# Nanobody mutations against a bacterial DUF1330 protein

The target is a bacterial DUF1330 domain-containing protein.

Target sequence: MKAYVIGLIDVQDPDAYVKYAQNAPVTIAQYGGRYVIRNGAKHELEGPPPGERWVVLEFPSVEQAKRWFDSEEYQAIRPIRTNASTGKLFIIEGYDPPAA

Starting nanobody, numbered sequentially along the chain: EVQLVESGGGVVQPGRSLRLSCAASGFTFSEYVMHWVRQAPGKGLEWIGNIGVRGTTNYNPSLKSLVTISRDDSTNTLYLQMNSLRAEDTAIYYCARKEIYFENGRIVIGPFKYWGKGTLVTVSS

Structure prediction before any mutation:
């Protein structure tokens, strides 16, 4: 079952954040992940969308997402993000609907 | 100055259990992945496993059923629990941390740079 890492990020120091953003993709790919949303434009349907930068990563499983997050590669760059921004990261399990 | 000090080694009988400790100082312990490595007499270094900052563990497949790594960030201490010890587990046990640096704007995870002096475990009847 696929898993999605949701990042809701308020960037306070954009110049510092760029260093994190440059290194994050390779760490994600090393654990089988990929970006599916990377600060894409928001379009209002019902009420104003949240203001944060949204990142959504897709991983093959919750276990792989956790291995990425807790990896030596990602944890080496994580402080760059946390020193340049505030926000939340969490995992949501994907949905595989039954075959029609 | 990064310092790592292992303790808890000694002589134990086969089949017994032992818990080793590693006291860390000189860096923000809670922000680093930590490793255990051992060296049996006359042998090369053997990686035992690691533990991430959120507690995710990875183990050498040959040792996975025999060891458990844990950490206590409030006391800056890394632990290695070893069970069902065998004579071949006789070794000097080290805790270690890798060098992390940037090269041309890219993160590089280097080799083990920071080591303790080790603690000797002898499994003998």
């Amino acid at each position: 079952m696929k898993a999605y890492v949701i990042g809701l990020i308020d960037v306070q120091d954009p110049d510092a954040y760029v260093k994190y953003a440059q290194n994050a993709p390779v760490t994600i790919a090393q654990y089988g992940g990929r970006y599916v949303i990377r600060n894409g434009a928001k379009h209002e349907l019902e009420g104003p969308p949240p203001g944060e930068r949204w990142v959504v990563l897709e991983f093959p499983s919750v276990e792989q997402a956790k291995r990425w997050f807790d990896s030596e590669e990602y944890q080496a760059i994580r402080p760059i993000r946390t020193n340049a921004s505030t926000g939340k990261l969490f995992i949501i399990e994907g949905y595989d609907p039954p075959a029609a | 100055e990064v310092q790592l000090v292992e303790s808890g080694g000694g002589v134990v009988q086969p089949g017994r259990s032992l818990r080793l400790s590693c006291a860390a100082s000189g860096f923000t312990f809670s922000e680093y992945v930590m490793h255990w490595v051992r060296q049996a007499p006359g042998k090369g270094l053997e990686w035992i496993g690691n533990i991430g900052v959120r507690g995710t563990t990875n183990y050498n497949p040959s040792l996975k059923s025999l060891v458990t790594i844990s950490r206590d960030d409030s006391t800056n201490t890394l632990y290695l629990q070893m069970n069902s010890l065998r004579a071949e587990d006789t070794a000097i046990y080290y805790c270690a941390r890798k060098e992390i640096y940037f090269e041309n704007g890219r993160i590089v995870i280097g080799p083990f740079k920071y080591w303790g002096k080790g603690t000797l475990v002898t499994v003998s009847s």

Every structure and outcome here is a computed prediction, and none has been measured.

## 1. I100Y

In the nanobody's CDR3, I100 rests against target A76. With tyrosine here, the design is predicted to bind better than the starting sequence and becomes the parent. Y100 keeps the A76 contact while packing against and hydrogen-bonding to target E72, and binder V33 gains contact with target Q75. The longer, hydroxyl-tipped side chain probably helps by spanning a turn of the target helix.

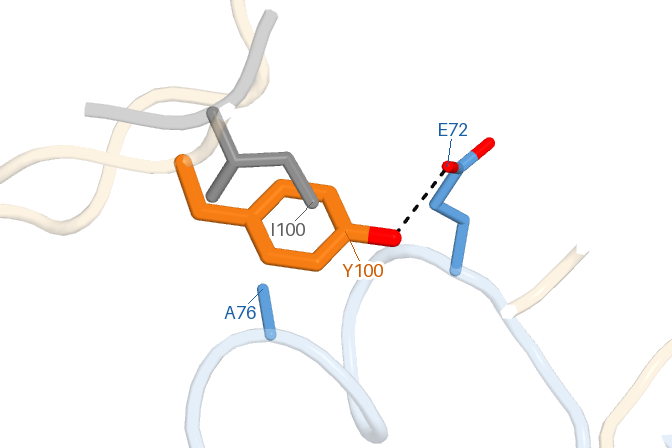
I100Y, with the old side chain in gray, the new one in orange, and target E72 and A76 in blue. These views use one predicted model apiece and draw its polar contacts as dashes; the text counts only contacts that most of the models share.

## 2. V53K

V53 in CDR2 touches target Q75 and makes a backbone hydrogen bond to target D70. The lysine design scores far below the parent. It cannot be placed reliably on the target, so no contacts are available to explain the loss.

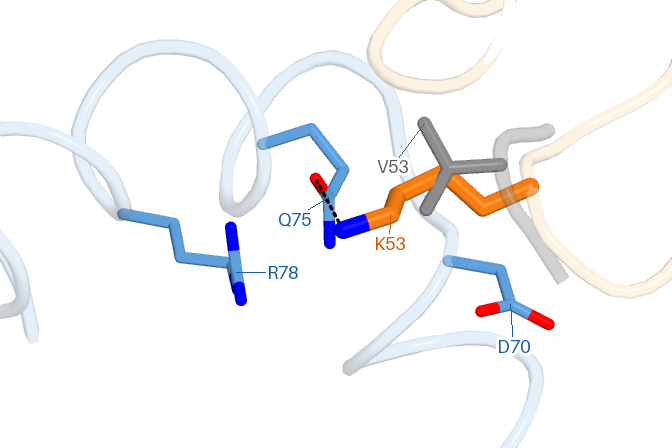
V53K beside target D70, Q75 and R78.

## 3. I109N

CDR3 residue I109 lies against target E72 and E73. The asparagine mutant is predicted to bind much worse. N109 only grazes E73, and binder V33 loses target Q75. Gains elsewhere, including a salt bridge from binder K98 to E72, do not compensate. Glutamates have nonpolar stems, which isoleucine probably covers better than a small amide does.

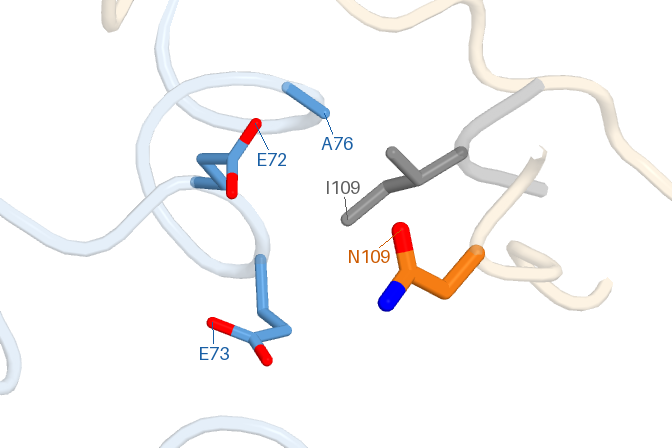
I109N with target E72, E73 and A76.

## 4. Y100V

The parent's Y100 contacts target A76 and E72, hydrogen-bonding to the latter. Changing it to valine gives a design that scores below the parent. V100 reaches only A76, as isoleucine does, which supports the idea that tyrosine's advantage comes from engaging E72.

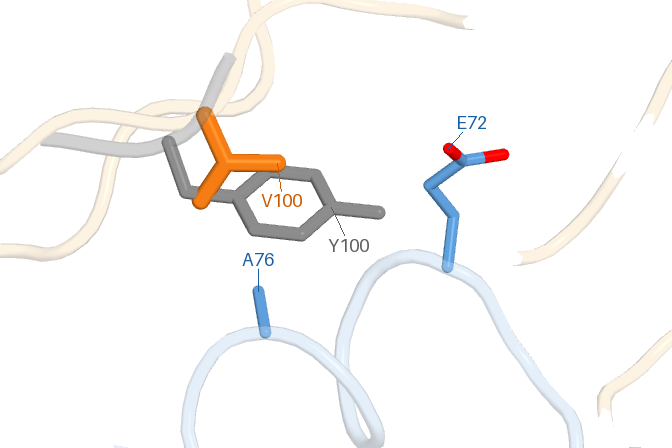
Y100V near target E72 and A76.

## 5. R54A

R54 in CDR2 packs against target F69 and D70, with a backbone hydrogen bond to D70. Trimmed to alanine, the design is predicted to bind far worse. A54 retains the backbone bond and the F69 contact but no longer packs against D70, suggesting that side-chain bulk matters here.

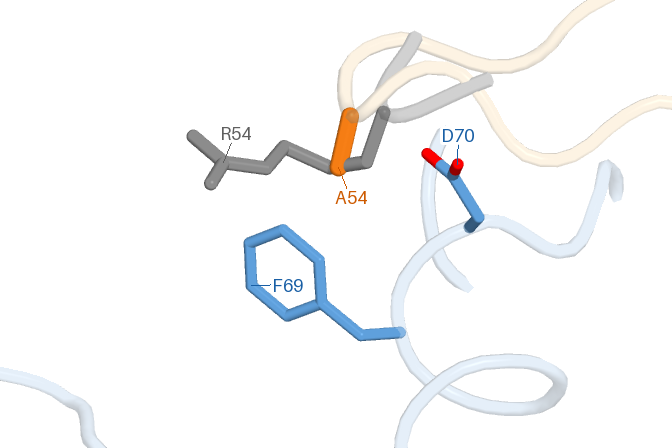
R54A alongside target F69 and D70.

## 6. R54I

The same arginine, lying against target F69 and D70, now becomes isoleucine. This design scores above the parent and replaces it, carrying both I100Y and R54I forward. I54 preserves arginine's contacts and adds target K66. Nonpolar bulk appears more useful here than positive charge, which may be unwelcome beside that lysine.

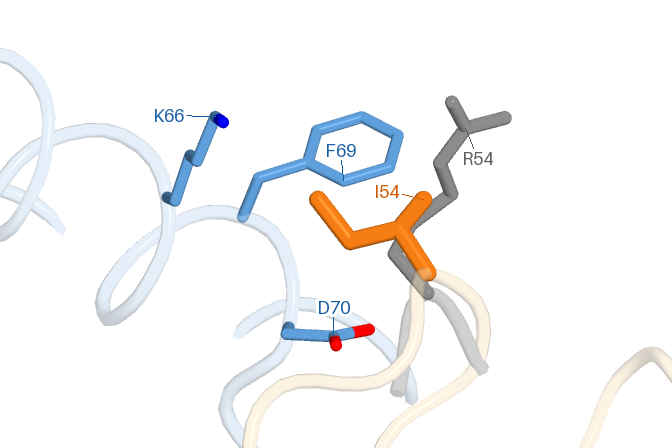
R54I with target K66, F69 and D70.

## 7. G52T

G52 in CDR2 makes only glancing contact with target D70. With threonine in its place, the nanobody is predicted to bind far worse, and no dependable model of the complex emerges. The loop may need glycine's small size or backbone freedom, though there are no contacts to confirm this.

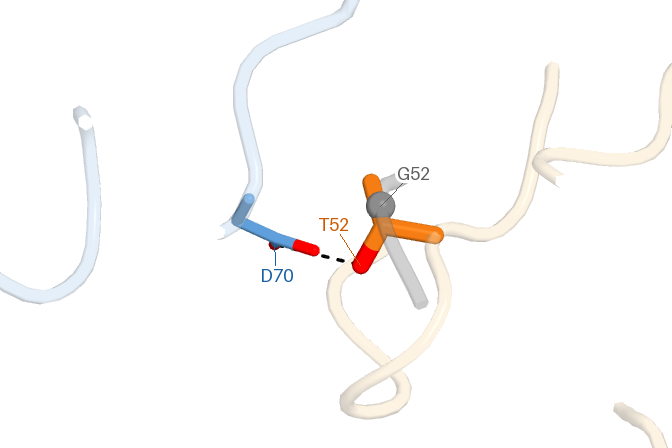
G52T next to target D70.

## 8. T56N

CDR2 residue T56 touches target R67 and D70 and makes both backbone and side-chain hydrogen bonds to D70. The asparagine design scores about level with the parent, and T56 stays. N56 keeps both bonds but loses the R67 packing, while binder V53 picks up target F69. Either neutral hydrogen-bond donor seems able to serve D70.

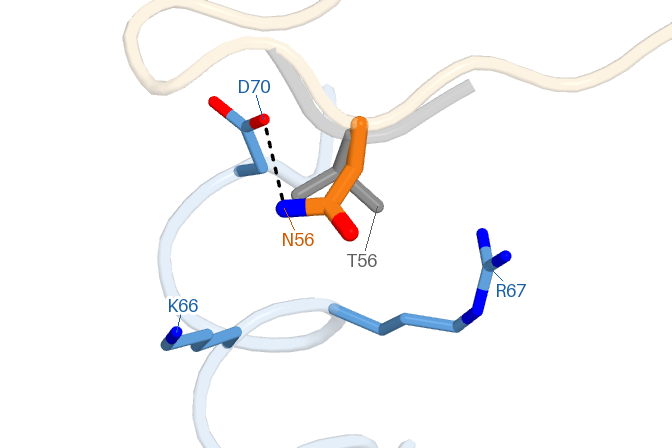
T56N among target K66, R67 and D70.

## 9. G105Y

G105 in CDR3 forms a backbone hydrogen bond to target N23. Tyrosine leaves predicted binding essentially unchanged and is not kept. The bond persists and the ring adds no contacts, so this position probably contributes through its main chain.

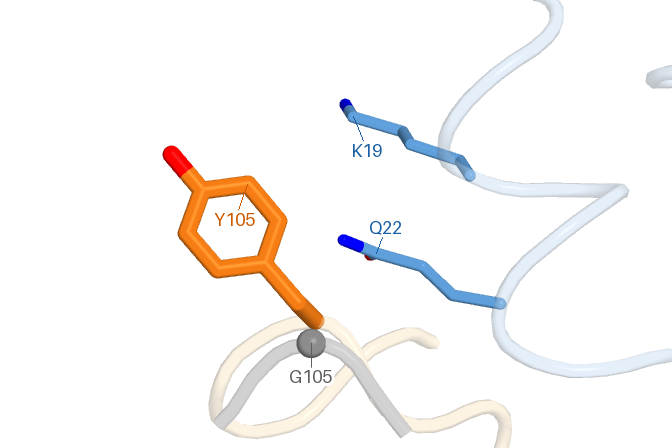
G105Y near target K19 and Q22.

## 10. V33K

V33 in CDR1 sits against target E72 and Q75. The lysine mutant scores far below the parent. K33 loses Q75, yet it still packs against E72, forms a salt bridge with it, and hydrogen-bonds to the backbone of target D70. These contacts do not readily explain the drop. Burying a long, charged side chain may cost more than the new bonds return.

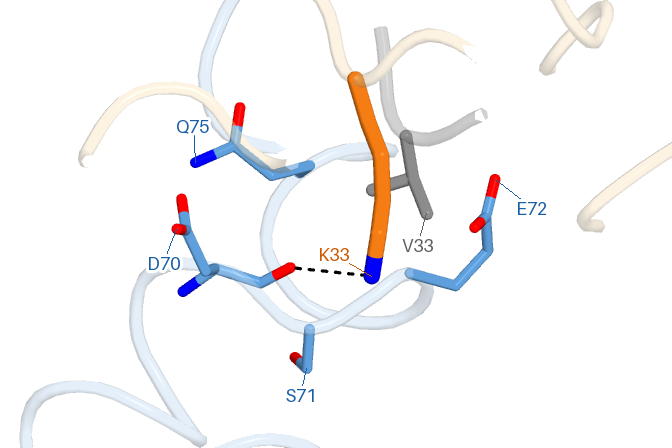
V33K with target D70, S71, E72 and Q75.

## 11. I109T

Threonine replaces binder I109, which covers target E72 and E73. The design is predicted to bind worse. T109 merely brushes the two glutamates, although binder V53 gains target F69. Threonine shares isoleucine's branching but seems too short to reproduce its packing.

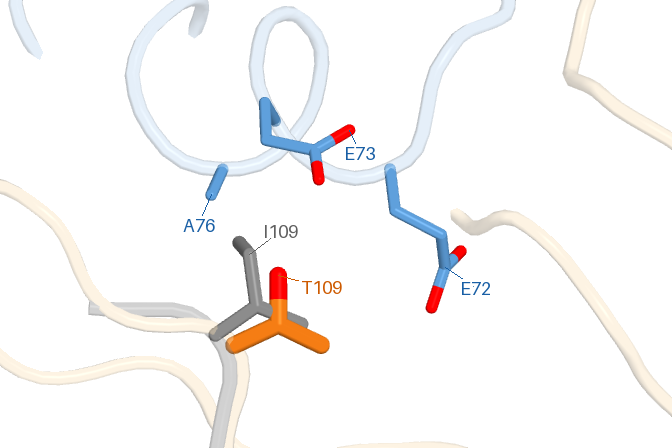
I109T beside target E72, E73 and A76.

## 12. H35Y

H35 in CDR1 hydrogen-bonds to target E72. With tyrosine here, the design scores below the parent. Y35 also bonds to E72, and binder K98 gains a salt bridge to it, but binder V33 and Y100 lose their E72 contacts. The larger ring likely disturbs how its neighbors share this glutamate.

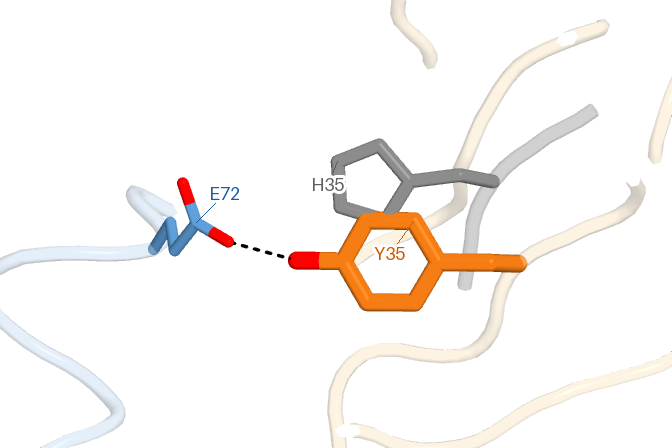
H35Y and target E72.

## 13. F102Y

F102 in CDR3 leans on target K19 and I80. Adding a hydroxyl yields a design that scores about the same as the parent, which is retained. Y102 keeps K19 and gives up I80, which binder I107 now touches. The loss and gain may cancel.

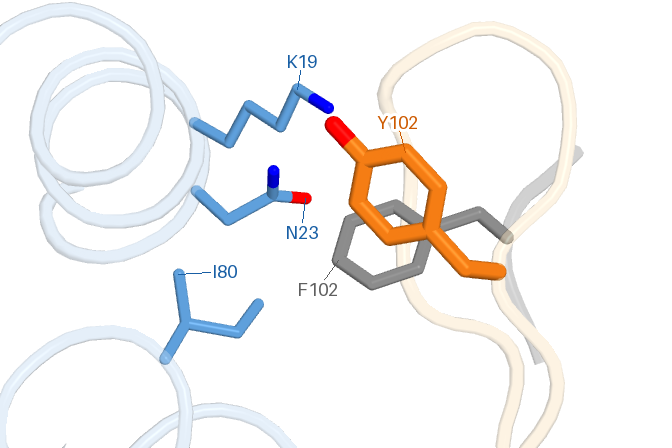
F102Y with target K19, N23 and I80.

## 14. G52R

Binder G52, scarcely in contact with target D70, becomes arginine. The mutant is predicted to bind much worse, and its placement on the target is uncertain. A charge complementary to D70 is apparently not enough, and together with G52T this suggests little room for a side chain.

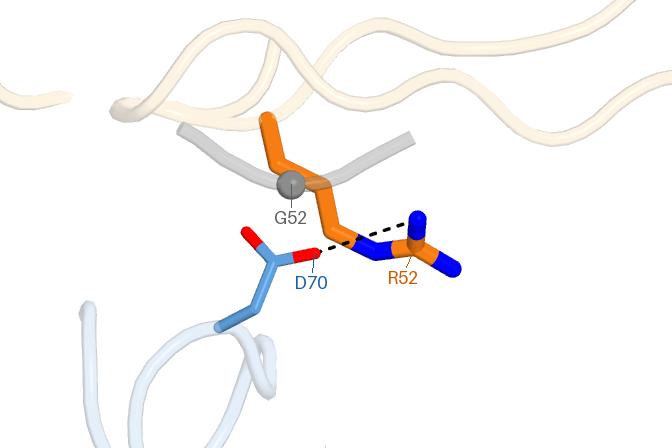
G52R near target D70.

## 15. T56D

Aspartate replaces binder T56, which packs against target R67 and D70 and hydrogen-bonds to D70. The result scores far below the parent. D56 keeps the packing and backbone bond and gains a salt bridge to R67, but the side-chain bond to D70 disappears. Unlike threonine or asparagine, a charged aspartate cannot donate that bond, and it probably repels D70.

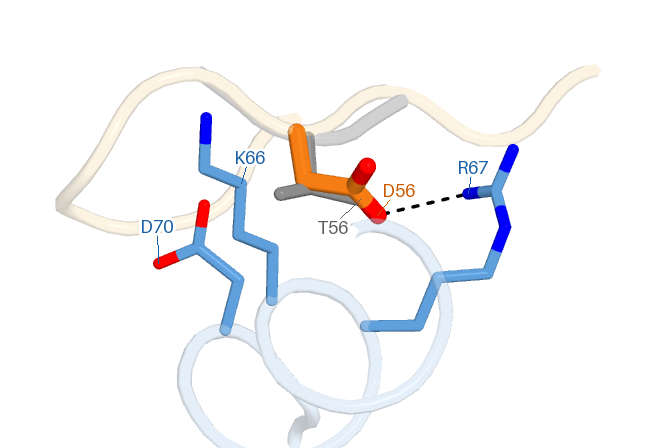
T56D alongside target K66, R67 and D70.

## 16. I109H

Binder I109, against target E72 and E73, changes to histidine. This design is predicted to bind worse than the parent. H109 holds E72 but loses E73, while binder K98 gains a salt bridge to E72. As with asparagine and threonine, the likely cost is incomplete packing across the glutamate pair.

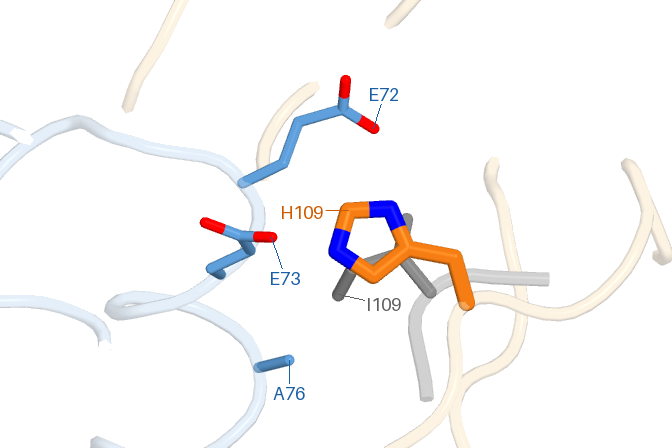
I109H with target E72, E73 and A76.

## The final design

The best design carries R54I and I100Y. It is predicted to bind far better than the starting nanobody, with moderate confidence in the modelled interface.

Final sequence: EVQLVESGGGVVQPGRSLRLSCAASGFTFSEYVMHWVRQAPGKGLEWIGNIGVIGTTNYNPSLKSLVTISRDDSTNTLYLQMNSLRAEDTAIYYCARKEYYFENGRIVIGPFKYWGKGTLVTVSS

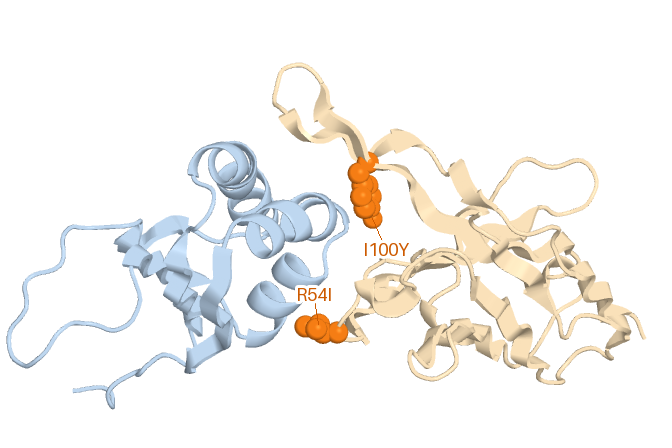
The final complex, with the target in pale blue, the nanobody in pale orange, and the R54I and I100Y side chains as orange spheres.

## What this target wants from a binder

The predictions favor a CDR2 that grips target D70 through backbone hydrogen bonds from binder positions 53 to 56, with T57 and N58 bonding to target R67. Among the residues tried, this loop does best with glycine at 52, valine at 53, a bulky nonpolar isoleucine at 54, and a neutral donor such as threonine or asparagine at 56.

Around target E72, they favor hydrogen bonds from binder H35 and Y100, with nonpolar packing from V33 and I109. Further along CDR3, I107 covers target N23, A76 and I77. Binder position 102 accepts phenylalanine or tyrosine, and 105 keeps its backbone bond as either glycine or tyrosine.

The predictions argue against adding bulk at binder 35 or 52, shrinking 54 or 100, placing an acid at 56, or making 109 polar. Although this target surface is acidic, lysine at binder 33 or 53 is strongly disfavored. Close packing and neutral hydrogen bonds appear to serve it better than added salt bridges.